A Self-Test on an Antibody Fv Against a Kazal-like Domain

A single glutamate flanked by two glycines stands out on a loop of the target, a Kazal-like domain-containing protein from Timema. Around it lie cysteines, prolines and a short helix, so charge, bare backbone and nonpolar surface sit close together. The binder is an antibody Fv, with a heavy variable domain (VH) and a light one (VL). The structures are computed, and each candidate's label comes from a predicted interface, not a measured affinity, so whether any of these designs really binds is unknown.

Target sequence: MLSSSLCRGEGCPEICPSVWQPLCAGVGGVETRTFSNMCQMVAHNCNQEAALVKIKDGVCDKDIQT

Starting design: VH: EVQLVESGGGLVQPGGSLRLSCATSGYTFSSYGIHWMRQAPGKGLEWVAGIDLRKDTISHNQRFMDRFTISVDKSTSTAYMQMNSLRAEDTAVYYCARDYPSGKGYYFRRLDVWGQGTLVTVSS VL: DIQMTQSPSSLSASVGDRVTITCRASQDIDFRLNWYQQKPGKAPKLLIYYTFFLQSGVPSRFSGSGSGTDYTLTISSLQPEDFATYYCQQVYSSPYTFGQGTKVEIK

Computed backbone of the complex, before any changes:
């Protein structure tokens, strides 16, 4: 369920392009999750009232197959 | 069902005045912004001014602010642009458009619904 | 004022072509860049906002990318209804300036 501090769906984006340009995001330099692109991270932060920031391009270390 | 309809355009002599109206319907007027743009024949889009009705703040292109002023009437959900001291170069189609409200922590300003435009012709 | 420069000013393309239009800002606009489509005699239509996000009802063949001063609109497979003029607009700071437009024509 998406969460919003505004009226339902107001102001937060709903549609991102299907583009694979992954980035690893987190808080305080700690890797939290991989996003498929910047649009997905921005949408997540808006809808979930989160403050993730890009740590690096590419997938987070925890999401790499070994 | 969100609609914006411009009116008040027409033929005017140089030095004259016109008042454009932007009648809105289908949404909560006071929760959004309204912006005015213009487009001279065969030319590109130019931003003129805007108002954020939640914050009651006006932004203006300084090129026009001495001659063009914007206002609203919340009771009729209508925006206005008063144009004075008109010149030939002010000949254009004038559009109003709705500015989408910002999301939490993010400002996703965008002109999501436009009116059809009203033509202003300044000619002697 | 932030100046927006689109390139090319016009292009000719065939149905099915991949089309790329660029928009350069005179300063960093931090993703606050919108794209509009305009057909002759019609009002502009919002396609993409905040660099990436598709407006509701816009076909997925449209996509946006970029950062800083350089932004791109891509049409992955041009359709007959996509022949139009495209404008970028920065919404970082007032005055919220448009690019000069890019006309996409039939080859």

The glutamate is the target's E10, between G9 and G11. Residues are numbered sequentially along each chain. Each candidate is made from the running best, which at first is the starting design.

What happens when two aromatic residues of CDR-H3, the third VH loop, become leucines through Y106L and F108L? Predicted affinity is lower, and the running best stays. Neither the old nor the new side chains can be given reliable contacts, because the model does not settle on a trustworthy placement for either design. Loss of aromatic surface is a possible reason, but the two mutations are not separated.

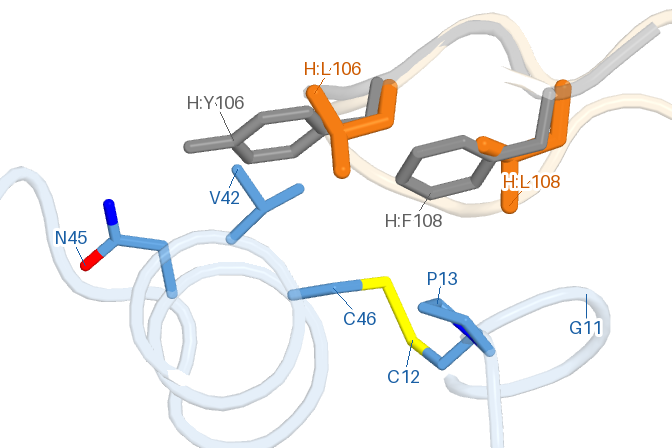
VH Y106L and F108L near the target's G11, C12, P13, V42, N45 and C46, with old side chains gray, new ones orange and target residues blue. These views use one predicted model apiece and draw its polar contacts as dashes; the description keeps to bonds found in a majority of the models.

Suppose the same loop takes three mutations: VH P101Y, S102A and F108Y. Does it gain? Predicted affinity is lower, so none is carried forward. F108Y keeps the ring and adds a hydroxyl, P101Y swaps a rigid residue for a bulky one, and S102A removes a small polar group. With no dependable contacts before or after, the cause cannot be assigned to any of them.

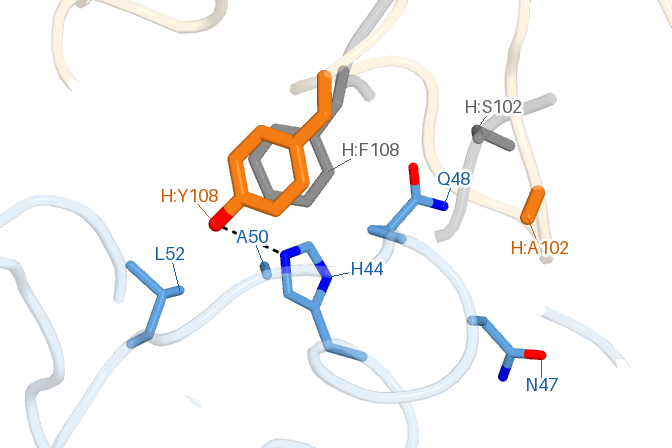
VH F108Y and S102A, the old binder laid onto the new pose, with the target's H44, N47, Q48, A50 and L52.

VH Y100 also sits in CDR-H3. Does Y100F, which removes only its hydroxyl, matter? Predicted affinity is about the same, and the running best keeps Y100. No trusted contact exists on either side of the change, but the result suggests that the hydroxyl counts for little in this background.

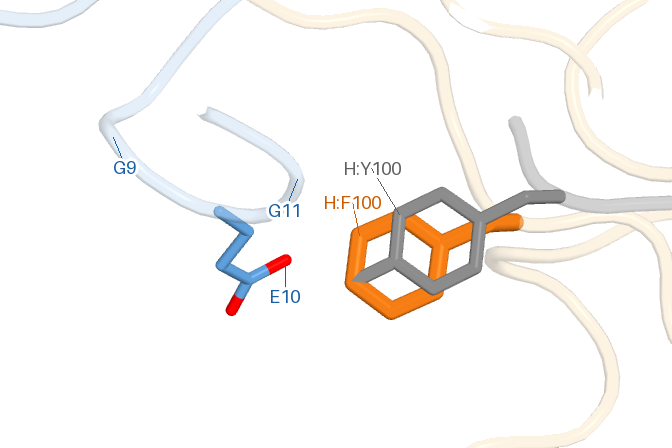
VH Y100F near the target's G9, E10 and G11.

What if that tyrosine loses its ring altogether, as VH Y100L, while VL S56T adds a methyl group in CDR-L2, the second VL loop? Predicted affinity is essentially unchanged, and neither mutation is kept. The contacts remain undefined, so they cannot show whether both changes are neutral or one offsets the other.

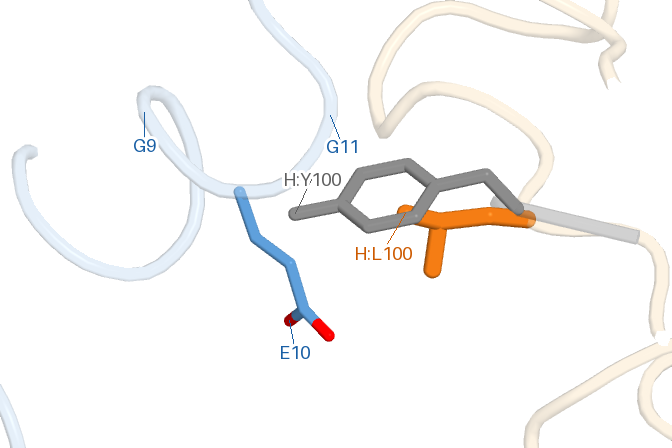
VH Y100L near the target's G9, E10 and G11.

How does CDR-H3 respond to VH S102L and F108T, one position becoming greasier and the other more polar? Predicted affinity is lower, and the running best stands. F108T gives up a large nonpolar ring, which may contribute, though S102L changes at the same time and no reliable contact helps to choose between them.

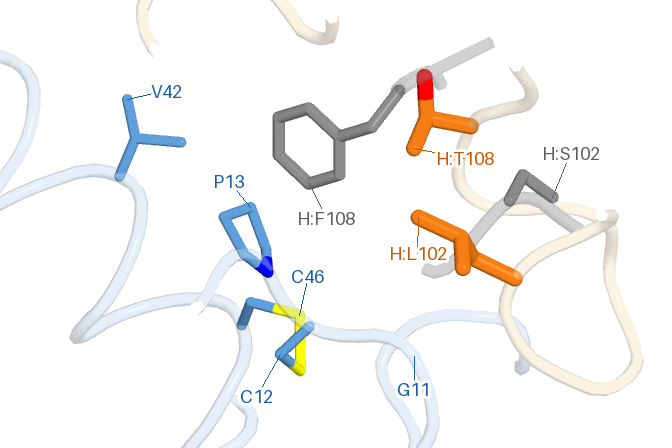
VH S102L and F108T near the target's G11, C12, P13, V42 and C46.

Consider three VH mutations: R54K in CDR-H2, with K104D and F108L in CDR-H3. Where does this candidate land? It lands below the running best in predicted affinity and is dropped. R54K preserves positive charge, whereas K104D reverses it, a possible handicap near an acidic target residue such as E10. F108L could be just as responsible, and the interface is too uncertain to say.

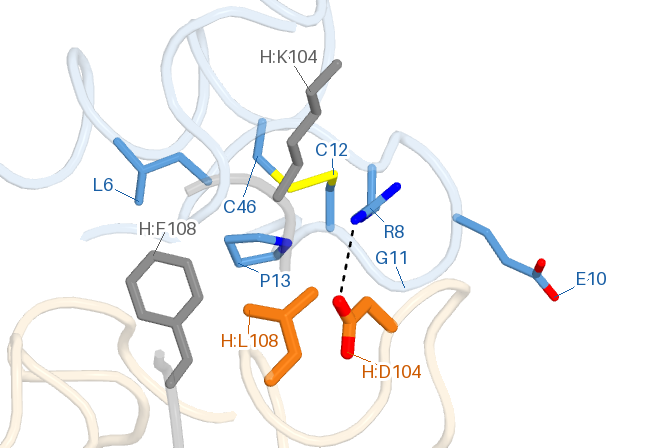
VH K104D and F108L near the target's L6, R8, E10, G11, C12, P13 and C46.

In CDR-L2, does VL F53L, one nonpolar side chain for another, make a difference? Yes: predicted affinity is lower, and F53 remains. As the only mutation, it carries the whole effect. Leucine is still greasy but lacks the flat ring, so aromaticity probably matters here, although no trusted pose shows what either residue touches.

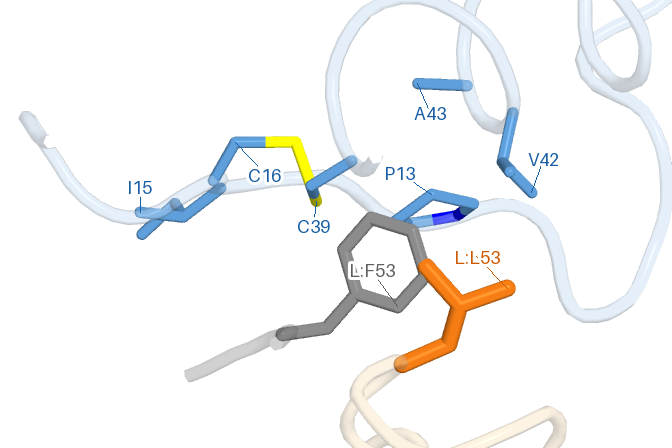
VL F53L near the target's P13, I15, C16, C39, V42 and A43.

Would CDR-H3 tolerate VH K104Q, which removes a positive charge, together with Y106H, which exchanges one ring for a smaller, more polar one? Predicted affinity stays about level, and the running best is not replaced. Both residues remain polar or partly polar, which may soften the change. Their contacts are unresolved before and after.

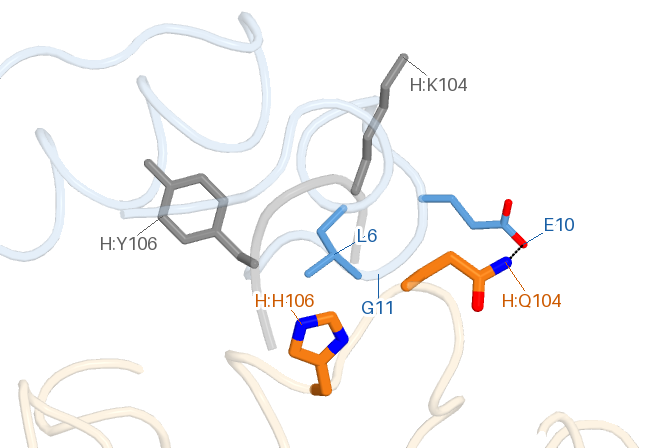
VH K104Q and Y106H, the old binder laid onto the new pose, with the target's L6, E10 and G11.

VH Y100 can also become histidine. What does Y100H do by itself? There is no real change in predicted affinity, and Y100 stays in the running best. Histidine is smaller and more polar than tyrosine, yet this background seems indifferent to the swap. The contacts offer no explanation, since none is reliably placed.

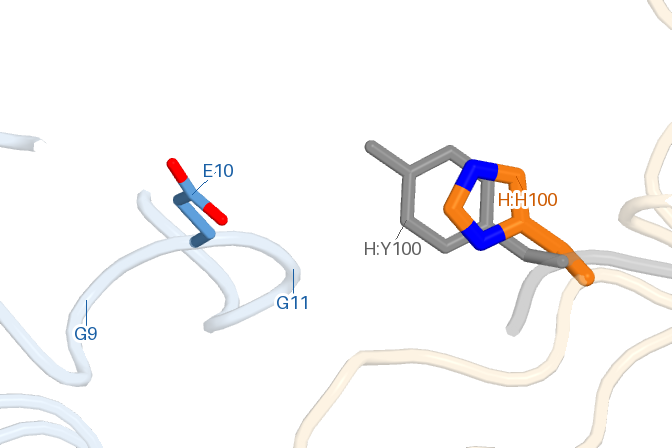
VH Y100H near the target's G9, E10 and G11.

Now CDR-L2 receives two larger aromatics, VL F52W and L54F. Does the added bulk help? Predicted affinity is higher, and both mutations enter the running best. The contacts of the old F52 and L54 were undefined; now W52 lies against the target's P17, M38, C39 and V42, while F54 covers I15, C16 and P17 and its backbone hydrogen-bonds to that of I15. Broad aromatic surface plausibly suits this nonpolar patch, but the two contributions are not separated.

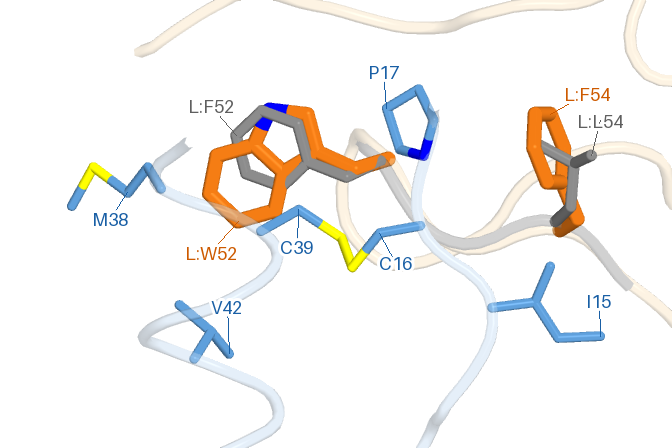
VL F52W and L54F near the target's I15, C16, P17, M38, C39 and V42.

In this new background, VH G105 in CDR-H3 makes no steady contact with the target. Does giving it a side chain, as G105H, pay off? Predicted affinity is about the same, so glycine stays. The contacts do change: H105 hydrogen-bonds to the backbone of the target's E10 and rests against C12 and C46, while VH P101 gains contact with G11. The whole pose also shifts, and the new contacts bring no net predicted gain.

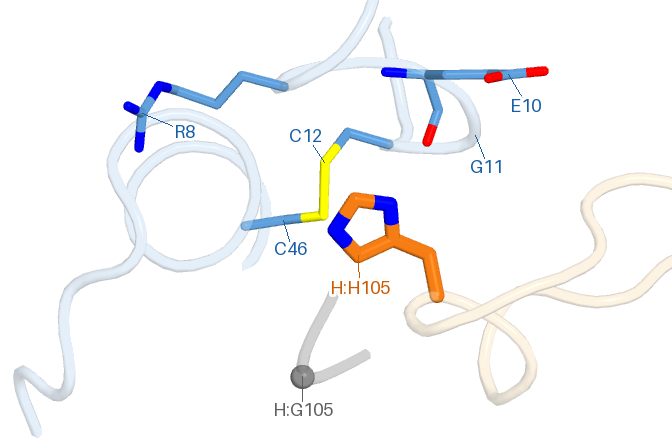
VH G105H, the old binder laid onto the new pose, with the target's R8, E10, G11, C12 and C46.

What follows from changing two CDR-L2 aromatics at once, VL Y50W and F53G? Predicted affinity is far lower, and the candidate is discarded. In the running best, Y50 touches the target's V42, and F53 fills a patch formed by P13, C16, C39, V42 and A43. The variant has no dependable interface. F53G removes the entire side chain, a likely cost, though Y50W may add to it.

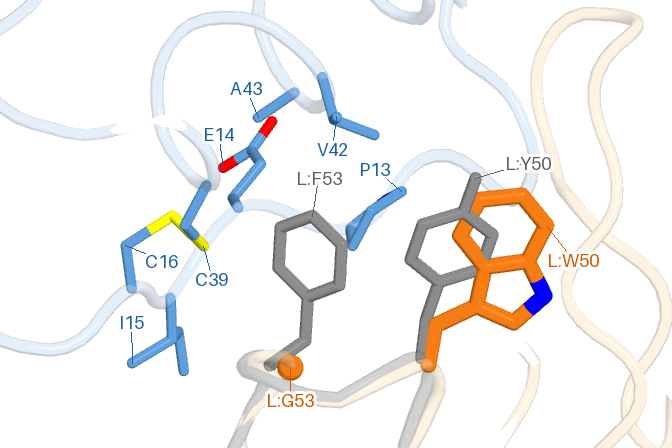
VL Y50W and F53G, the variant laid onto the earlier design's pose, with the target's P13, E14, I15, C16, C39, V42 and A43.

Three aromatics shrink together in VH Y106A, VH F108V and VL W52L. How much does that matter? A great deal: predicted affinity is far lower, and all three are rejected. Beforehand, Y106 touches the target's C46, F108 covers P13, V42 and C46, and W52 covers P17, M38, C39 and V42. Afterward, no trusted contact remains at any of the three. Lost nonpolar surface is the probable reason, shared among them in unknown proportions.

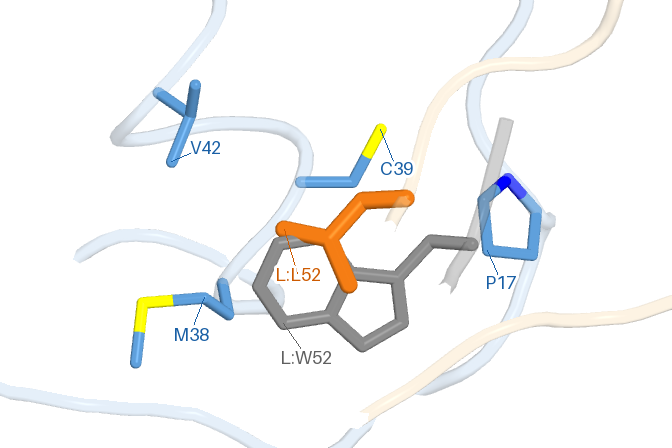
VL W52L near the target's P17, M38, C39 and V42.

F53 in CDR-L2 could keep its ring and gain a hydroxyl. Is VL F53Y acceptable? Predicted affinity is lower, and phenylalanine is retained. F53 lies against the target's P13, C16, C39, V42 and A43, whereas Y53 has no reliable placement. The extra polar group probably fits poorly among such nonpolar neighbors.

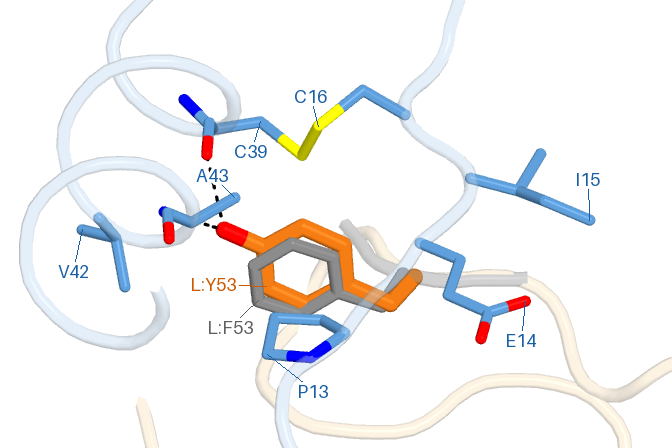
VL F53Y near the target's P13, E14, I15, C16, C39, V42 and A43.

Can VH G105H do more in company, alongside VH S31D in CDR-H1 and VL Y49I in the framework beside CDR-L2? Predicted affinity is far higher, and all three mutations are carried forward. H105 again hydrogen-bonds to the backbone of the target's E10 and rests on C12 and C46. VH P101 gains contact with G11, and VH R110 hydrogen-bonds to the backbone of G11. D31, like S31, makes no steady contact, and I49 meets P13 only lightly where Y49 covered it. Since G105H alone was neutral, the gain needs S31D, Y49I or the combination, and the contacts do not say which.

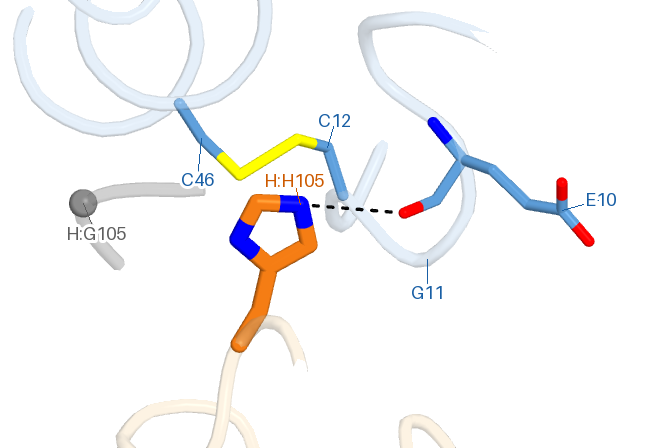
VH G105H, the old binder laid onto the new pose, with the target's E10, G11, C12 and C46.

What about VH R54E in CDR-H2, combined with VL F53A and S56T in CDR-L2? Predicted affinity is far lower, and the running best is untouched. There, R54 has no steady contact, S56 only brushes the target's I15, and F53 spans P13, C16, C39, V42 and A43. None of the replacements has a trusted placement. Loss of the F53 ring is a likely contributor, but the charge reversal at R54 and the S56T change remain tangled with it.

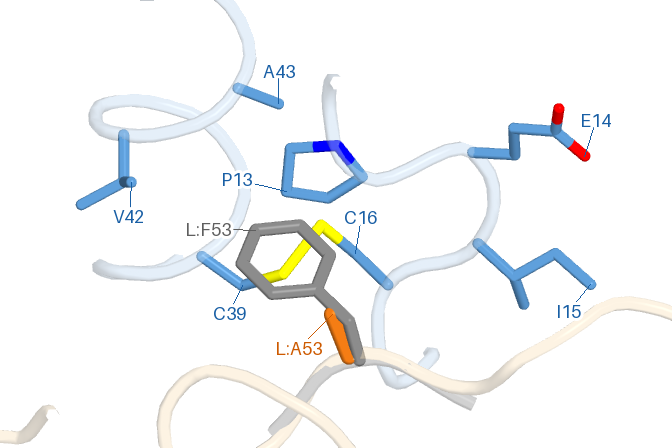
VL F53A near the target's P13, E14, I15, C16, C39, V42 and A43.

VH D99 lies in CDR-H3 without steady target contact. Does D99E, which keeps the negative charge on a slightly longer side chain, change anything? It does: predicted affinity is higher, and E99 joins the running best. E99 also makes no steady contact, but VH H105 now reaches the target's G9. An indirect effect through the loop is plausible, though the contacts do not establish it.

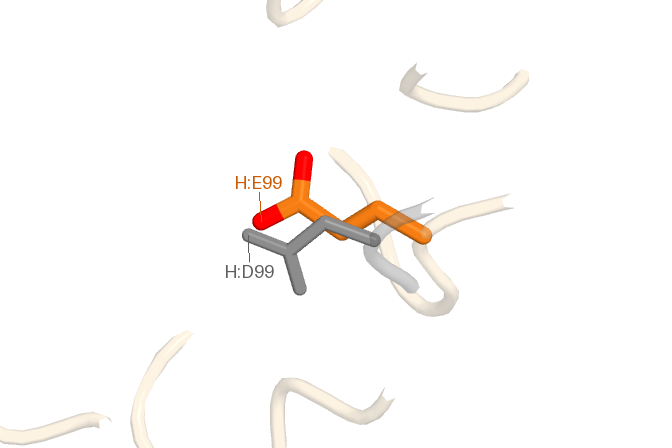
VH D99E, with no target residue close enough to be drawn.

That candidate is the overall best, and its predicted affinity is far higher than the starting design's.

Final design: VH: EVQLVESGGGLVQPGGSLRLSCATSGYTFSDYGIHWMRQAPGKGLEWVAGIDLRKDTISHNQRFMDRFTISVDKSTSTAYMQMNSLRAEDTAVYYCAREYPSGKHYYFRRLDVWGQGTLVTVSS VL: DIQMTQSPSSLSASVGDRVTITCRASQDIDFRLNWYQQKPGKAPKLLIIYTWFFQSGVPSRFSGSGSGTDYTLTISSLQPEDFATYYCQQVYSSPYTFGQGTKVEIK

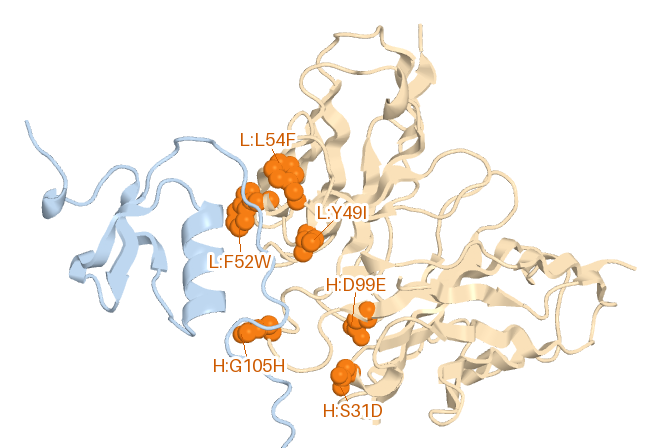
The whole final complex, with the target pale blue, the binder pale orange and the side chains that differ from the start as orange spheres.

What does this target want from a binder? The predictions favor broad nonpolar side chains from CDR-L2 against P13, C16, P17, M38, C39, V42 and A43. Phenylalanine at VL 53 has the clearest support: leucine and tyrosine each lower predicted affinity alone, and glycine and alanine appear only in far weaker candidates. W52 and F54 are favored as a pair. VH F108 covers P13, V42 and C46, and every replacement tried there coincides with a loss, though always alongside other mutations.

Around the glycines, the predictions favor polar side chains that reach the target's backbone: VH H105 to E10, and VH Y100 and R110 to G11. H105 showed its value only in combination, and Y100 tolerated substitution, though only before a trusted pose existed. In the final model, VH R54 and K104 form salt bridges with the target's E10 and E49. Keeping positive charge there is sensible, but unproven: acidic replacements came in weaker, mixed candidates, while K104Q with Y106H was neutral. The predictions advise most clearly against shrinking the aromatics or adding polarity at VL F53.